The target is cyclic pyranopterin monophosphate synthase from Campylobacterota, an enzyme of molybdenum cofactor biosynthesis. Its site centres on a helical face bearing Q55, T56, I58, I59, I62, M63, K66 and K67, bordered by the K50–A52 loop, the G82–D84 strand and M126.

Target sequence, possibly a single domain: MDLTHINEKHNPKMVDVGDKEITKRVATASGVIHMQKATKEAILKEKTKKGAVLQTAIIAAIMGSKKTSELIPMCHNILIDGVDIDIEEIEDGFKIIATAKTTSKTGIEMEALTAVSVGLLTIYDMAKAIDREMVISDIRLEYKSGGKSGTFKRS

Starting binder, an 88-residue minibinder: GSSEEFEEDLSQIKRVADYFLEWLRRQGRFDLSEVRDFIEALIEEFSGNPRVQRLLRRLLRAYERGEISDIEEFVRALERILGIRIRR

Structures and binding outcomes here are all computed, and none is measured. Each step makes replacements in the best design so far and is compared with it. Replaced residues belong to the binder, and the residues they touch belong to the target.

## Step 1: Y19N, N49D

Problem: Y19, in the binder's first helix, packs against K50, T56 and M126; loop residue N49 has no lasting contact. Do Y19N and N49D weaken or strengthen predicted binding?

Solution: They weaken it greatly and are discarded. The model cannot place the variant reliably, so contacts offer no explanation, and neither replacement can be blamed alone.

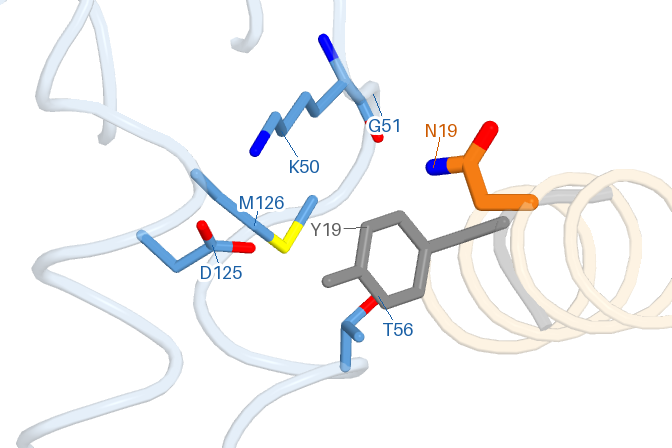
Y19N, overlaid on the earlier pose, with the old side chain gray, the new one orange and target K50, T56 and M126 blue. The close-ups each come from a single predicted structure, whose polar contacts are dashed; the text counts only contacts that most of the models share.

## Step 2: R15G, E22D, E45R

Problem: In the first helix, R15 forms a salt bridge with E46 and rests on A52, while E22 has no regular partner. E45, in the second, hydrogen-bonds to Q55 and packs against I58 and I59. With R15G, E22D and E45R, would predicted binding remain the same?

Solution: No, it would increase, and all three carry forward. R45 keeps the glutamate's contacts, G15 only grazes A52, D22 stays unengaged, and binder D37 leaves M63. These contacts do not explain the gain.

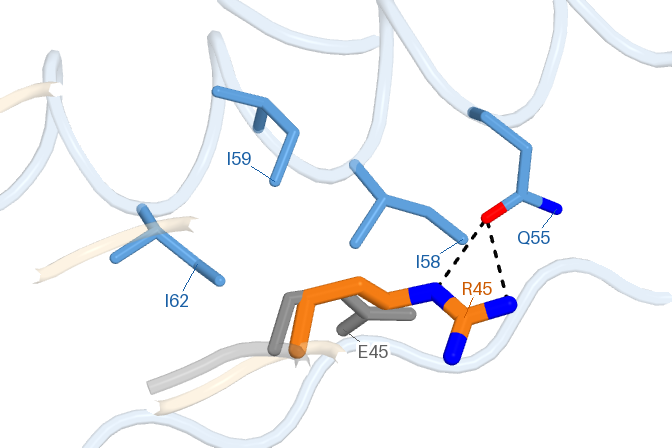
E45R beside target Q55, I58 and I59.

## Step 3: V16I

Problem: V16, in the first helix, sits against Q55, T56 and I59. Would one anticipate weaker binding with V16I?

Solution: Yes, weaker binding is predicted, so valine stays. I16 keeps Q55 and I59 but loses T56, suggesting that an extra carbon spoils a snug fit.

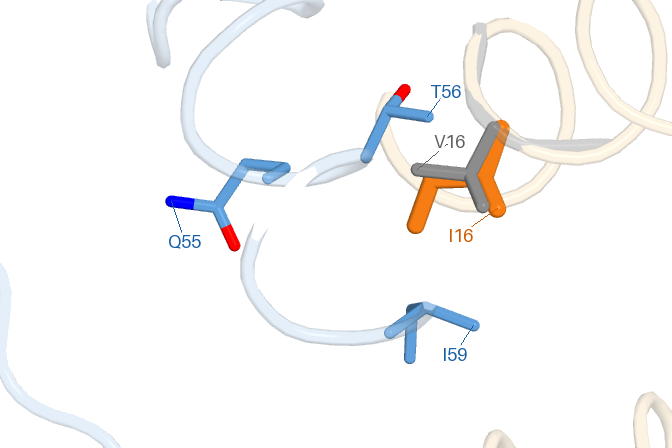
V16I beside target Q55, T56 and I59.

## Step 4: Y19R, F20K

Problem: Y19 now packs against T56 and M126 and hydrogen-bonds to D125; its neighbour F20 brushes M63. Would Y19R with F20K hurt the binder's grip?

Solution: Yes, predicted binding weakens, and both are dropped. R19 keeps the packing without the hydrogen bond, K20 still brushes M63, and binder D37 loses its salt bridge to K67. Two added positive charges may sit poorly on this largely uncharged patch.

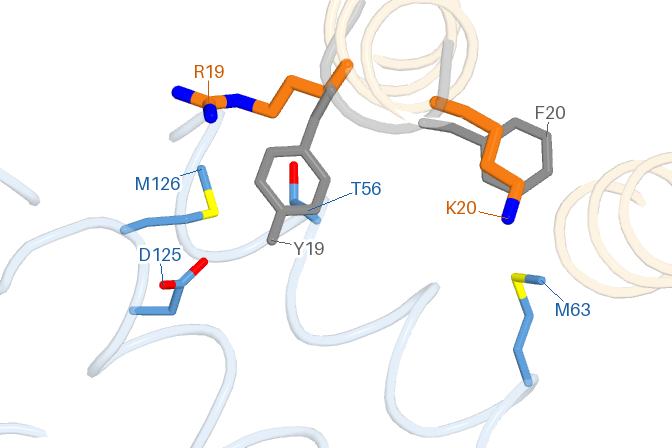
Y19R and F20K with target T56, M63, D125 and M126.

## Step 5: Y19F, F20S

Problem: Y19F removes the hydroxyl from the tyrosine that bonds to D125, and F20S removes the ring near M63. Is a colleague right to expect poorer binding?

Solution: Yes, predicted binding is far poorer, and neither is kept. F19 packs against K50 and M126, S20 skims T56, and binder R45 leaves I58. Since F20 hardly touches the target, its ring may instead support the binder's fold.

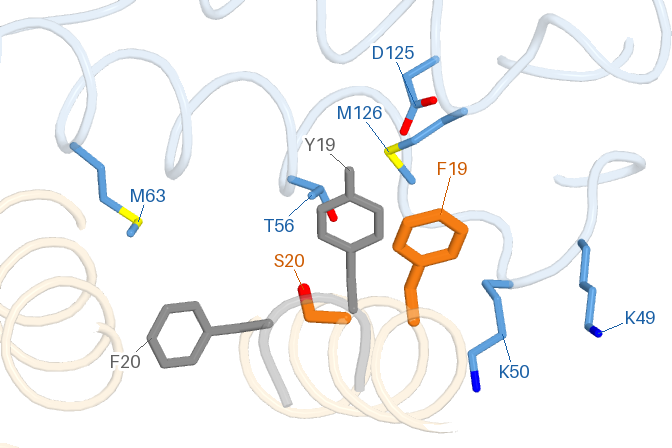
Y19F and F20S with target K50, T56, D125 and M126.

## Step 6: V16I, F20D, F46Y

Problem: V16 contacts Q55, T56 and I59, F20 grazes M63, and F46, in the second helix, grazes Q55. In the model, do V16I, F20D and F46Y tighten or loosen the complex?

Solution: They loosen it greatly, leaving no dependable pose, and are dropped. V16I is already unfavorable alone, and a charge replacing F20 may add to the cost.

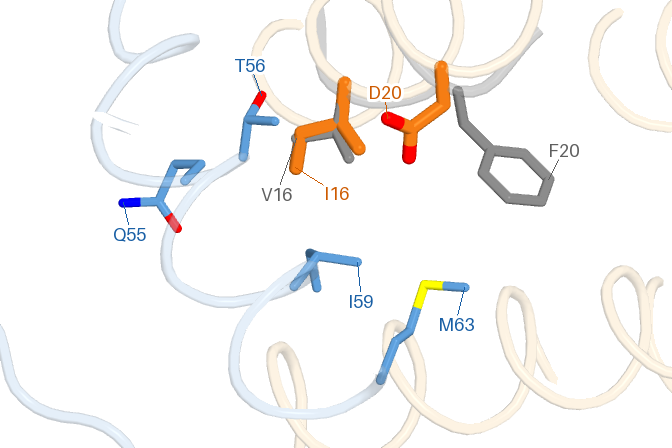
V16I and F20D, overlaid on the earlier pose, with target Q55, T56, I59 and M63.

## Step 7: E34R

Problem: E34, in the second helix, forms a salt bridge with K67. Does E34R weaken or strengthen predicted binding?

Solution: Neither; it is about steady, and E34 stays. R34 packs against M63 instead, so either the bridge matters little or the new packing compensates.

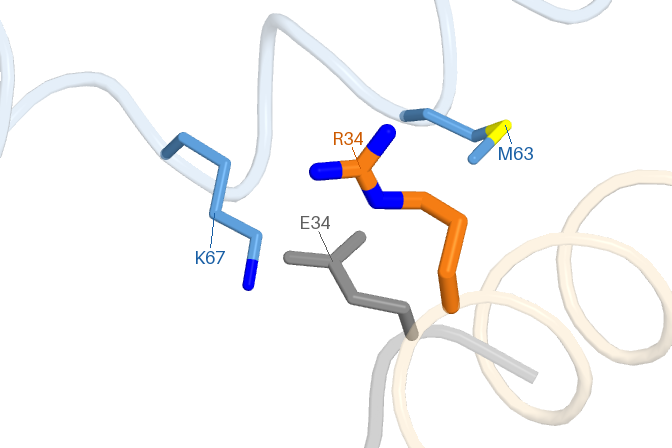
E34R beside target M63 and K67.

## Step 8: Y19Q, E34Q, R45M

Problem: Y19 contacts T56, D125 and M126, E34 pairs with K67, and R45 bonds to Q55 while lying against I58 and I59. With Y19Q, E34Q and R45M, would predicted binding remain the same?

Solution: No, it would decrease, so none is kept. Q19 hydrogen-bonds to the K50 backbone, Q34 only skims M63, and M45 packs without the hydrogen bond. Binder D37 regains M63, but both V16 and position 19 lose T56, which may matter more.

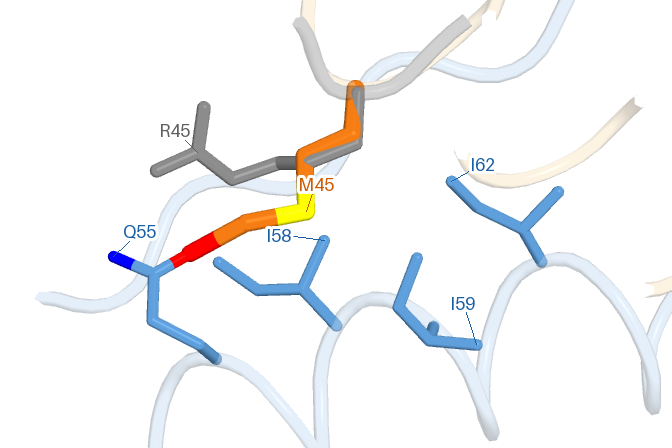
R45M beside target Q55, I58 and I59.

## Step 9: F38L, E44Q

Problem: In the second helix, F38 covers I59 and M63, while E44 lies against I62 and G82 and hydrogen-bonds to the V83 backbone. Would one anticipate weaker binding with F38L and E44Q?

Solution: No, comparable binding is predicted, and the design stays unchanged. L38 keeps only M63, and binder D37 loses its bridge to K67. Q44 keeps I62 and the backbone bond, which apparently needs no charge.

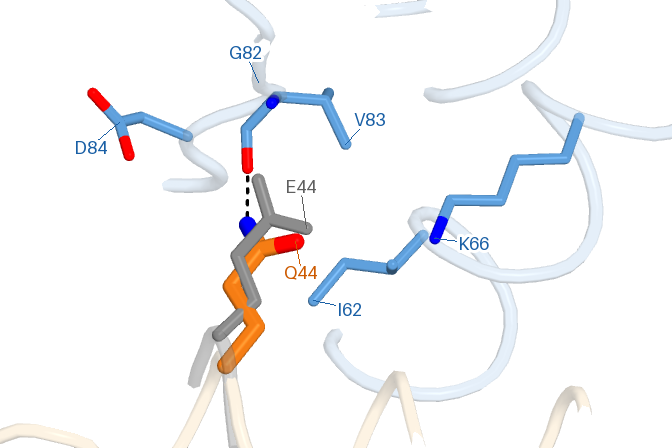
E44Q beside target I62, G82 and V83.

## Step 10: Q12S, D18N, F20Y

Problem: In the first helix, Q12 rests on Q55, D18 has no lasting contact, and F20 brushes M63. Would Q12S, D18N and F20Y hurt the grip?

Solution: No, predicted binding holds steady, though none is adopted. S12 still reaches Q55, N18 and Y20 have no regular partners, and binder E44 leaves I62. Tyrosine may preserve whatever support the ring at 20 provides.

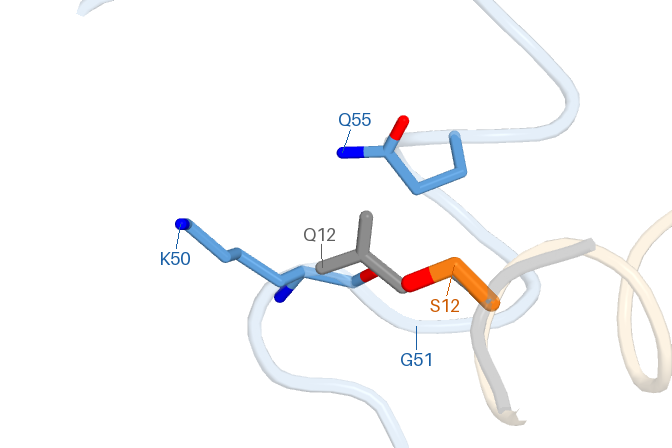
Q12S beside target K50, G51 and Q55.

## Step 11: E34D, A41E

Problem: E34 pairs with K67, and A41, in the second helix, sits against I62 and M63. A colleague expects E34D with A41E to bind more poorly. Does the prediction agree?

Solution: Yes, predicted binding is weaker, and both are dropped. D34 keeps the bridge, E41 touches I62 and pairs with K66, and binder Y19 gains T122. However, binder D37, L42 and E44 lose K67, I59 and I62 respectively. The bulkier residue at 41 may push the helix away.

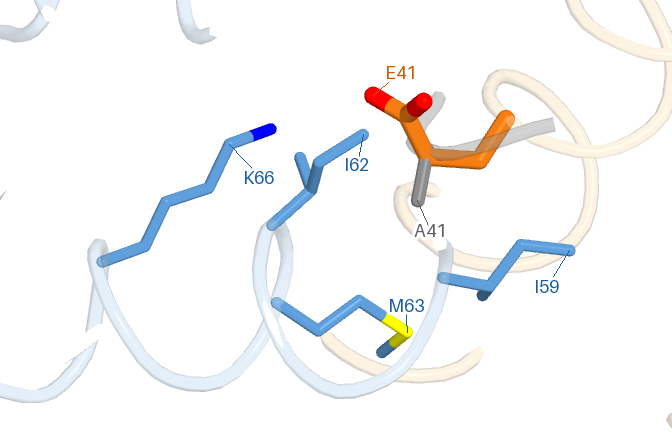
A41E beside target I59, I62, M63 and K66.

## Step 12: Y19N

Problem: Y19 packs against T56 and M126 and bonds to D125. In the model, does Y19N alone tighten or loosen the complex?

Solution: It tightens it greatly and carries forward. N19 hydrogen-bonds to T56, although binder D37 loses K67 and E44 loses I62. A short amide probably fits here better than a ring or a longer chain. The loss in step 1 may therefore reflect N49D or the different starting design.

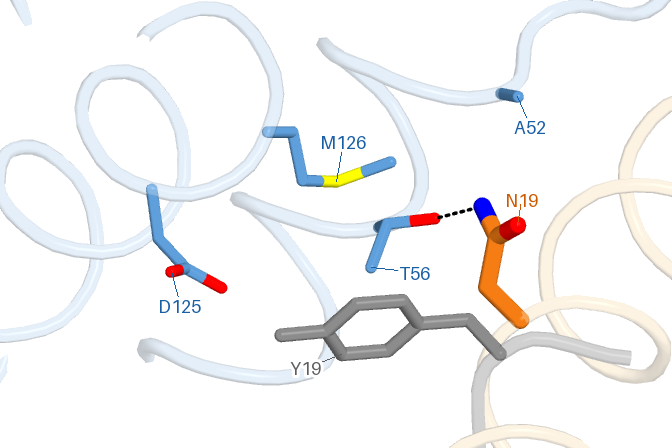
Y19N beside target T56, D125 and M126.

## Step 13: V16T, F20I, E34G

Problem: V16 contacts Q55, T56 and I59, F20 grazes M63, and E34 pairs with K67. Do V16T, F20I and E34G weaken or strengthen predicted binding?

Solution: They weaken it greatly and are discarded; no reliable pose emerges. A hydroxyl at a packing position, a lost ring and a helix-destabilizing glycine could each contribute.

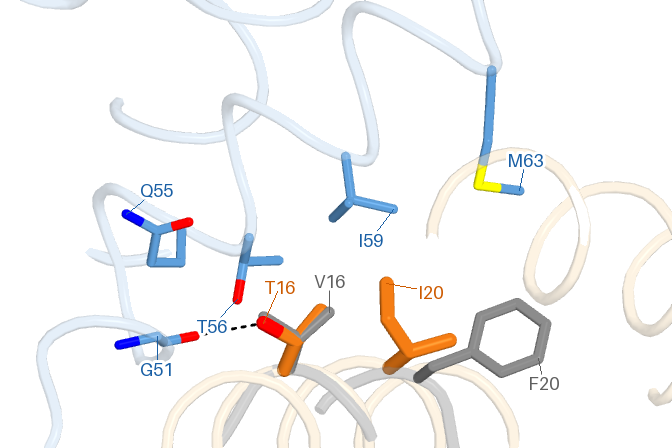
V16T and F20I with target Q55, T56, I59 and M63.

## Step 14: S11E, A41Q, R45L

Problem: S11, in the first helix, has no regular partner, A41 sits against I59 and I62, and R45 contacts Q55, I58 and I59. With S11E, A41Q and R45L, would predicted binding remain the same?

Solution: No, it would fall sharply, so none is kept. The pose is uncertain, but crowding at 41 is a plausible cause.

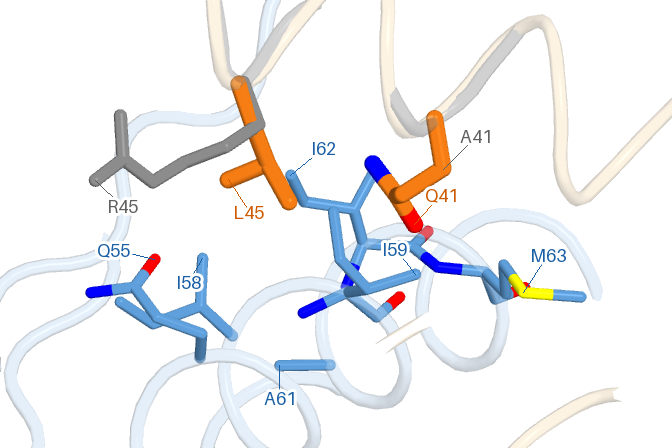
A41Q and R45L, overlaid on the earlier pose, with target Q55, I58, I59 and I62.

## Step 15: Q12N, N19E, A41L

Problem: Q12 rests on Q55, N19 bonds to T56, and A41 meets I59 and I62. Would one anticipate weaker binding with Q12N, N19E and A41L?

Solution: Yes, far weaker binding is predicted, without a trustworthy pose, and all are dropped. The variant both removes the favorable asparagine at 19 and enlarges 41; either could be responsible.

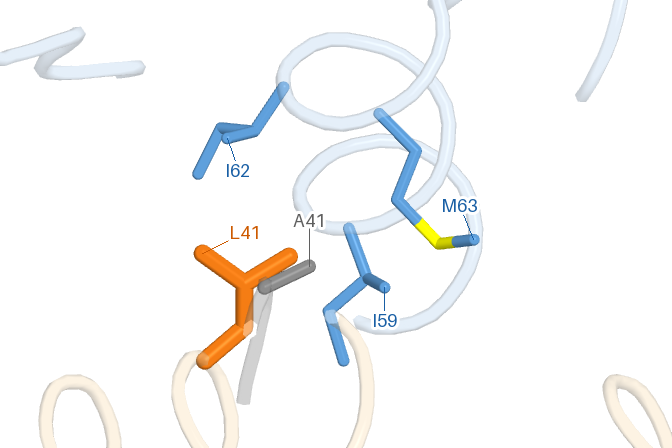
A41L beside target I59, I62 and M63.

## Step 16: Q12E, S47K

Problem: Q12 rests on Q55, and S47, in the loop after the second helix, has no lasting contact. Would Q12E with S47K hurt the grip?

Solution: No, predicted binding improves, and both are kept. E12 still touches Q55, and K47 forms a salt bridge with D84. Binder E44 regains I62 but loses a bridge to K66 and nears the like-charged D84; A41 loses I59, and R45 its bond to Q55. The new bridge may outweigh these costs, though S47K is not tested alone.

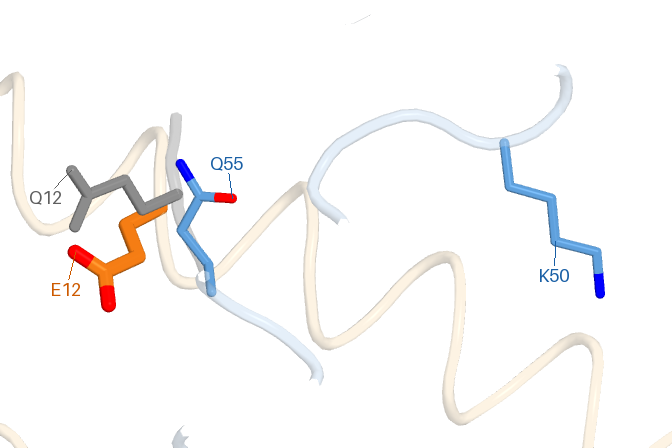
Q12E beside target K50 and Q55.

## What this target wants

The best design overall carries Q12E, R15G, Y19N, E22D, E45R and S47K, and is predicted to bind far better than the start, in a confidently modelled complex.

Final binder: GSSEEFEEDLSEIKGVADNFLDWLRRQGRFDLSEVRDFIEALIERFKGNPRVQRLLRRLLRAYERGEISDIEEFVRALERILGIRIRR

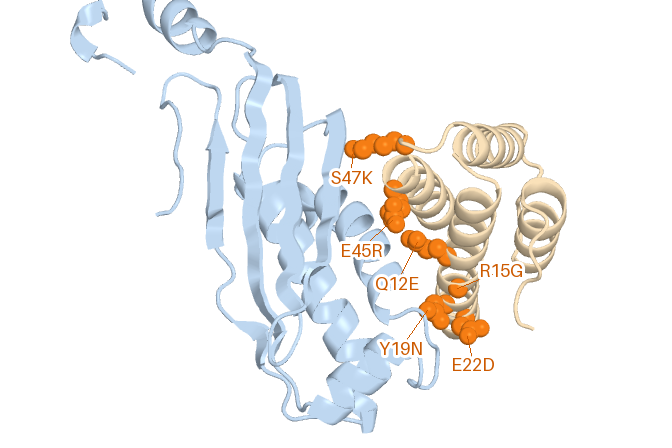
The final complex, with the target pale blue, the binder pale orange and changed side chains as orange spheres.

The predictions favor nonpolar packing on the target's I59, I62 and M63, supplied by binder V16, F38, A41 and L42, with R45 also lying against I59. Valine fits 16 better than isoleucine, and 41 appears to need a small side chain. At 19 they favor asparagine, which in the final model hydrogen-bonds to target T56 and the G51 backbone. Toward the edge, they favor glutamate or glutamine at 44 for the target's V83 backbone and, tentatively, lysine at 47 for its D84. Position 34 tolerates either charge.

The predictions argue against enlarging 16 or 41, replacing N19, or losing the aromatic ring at 20, although the evidence for 20 and 41 comes only from combined replacements.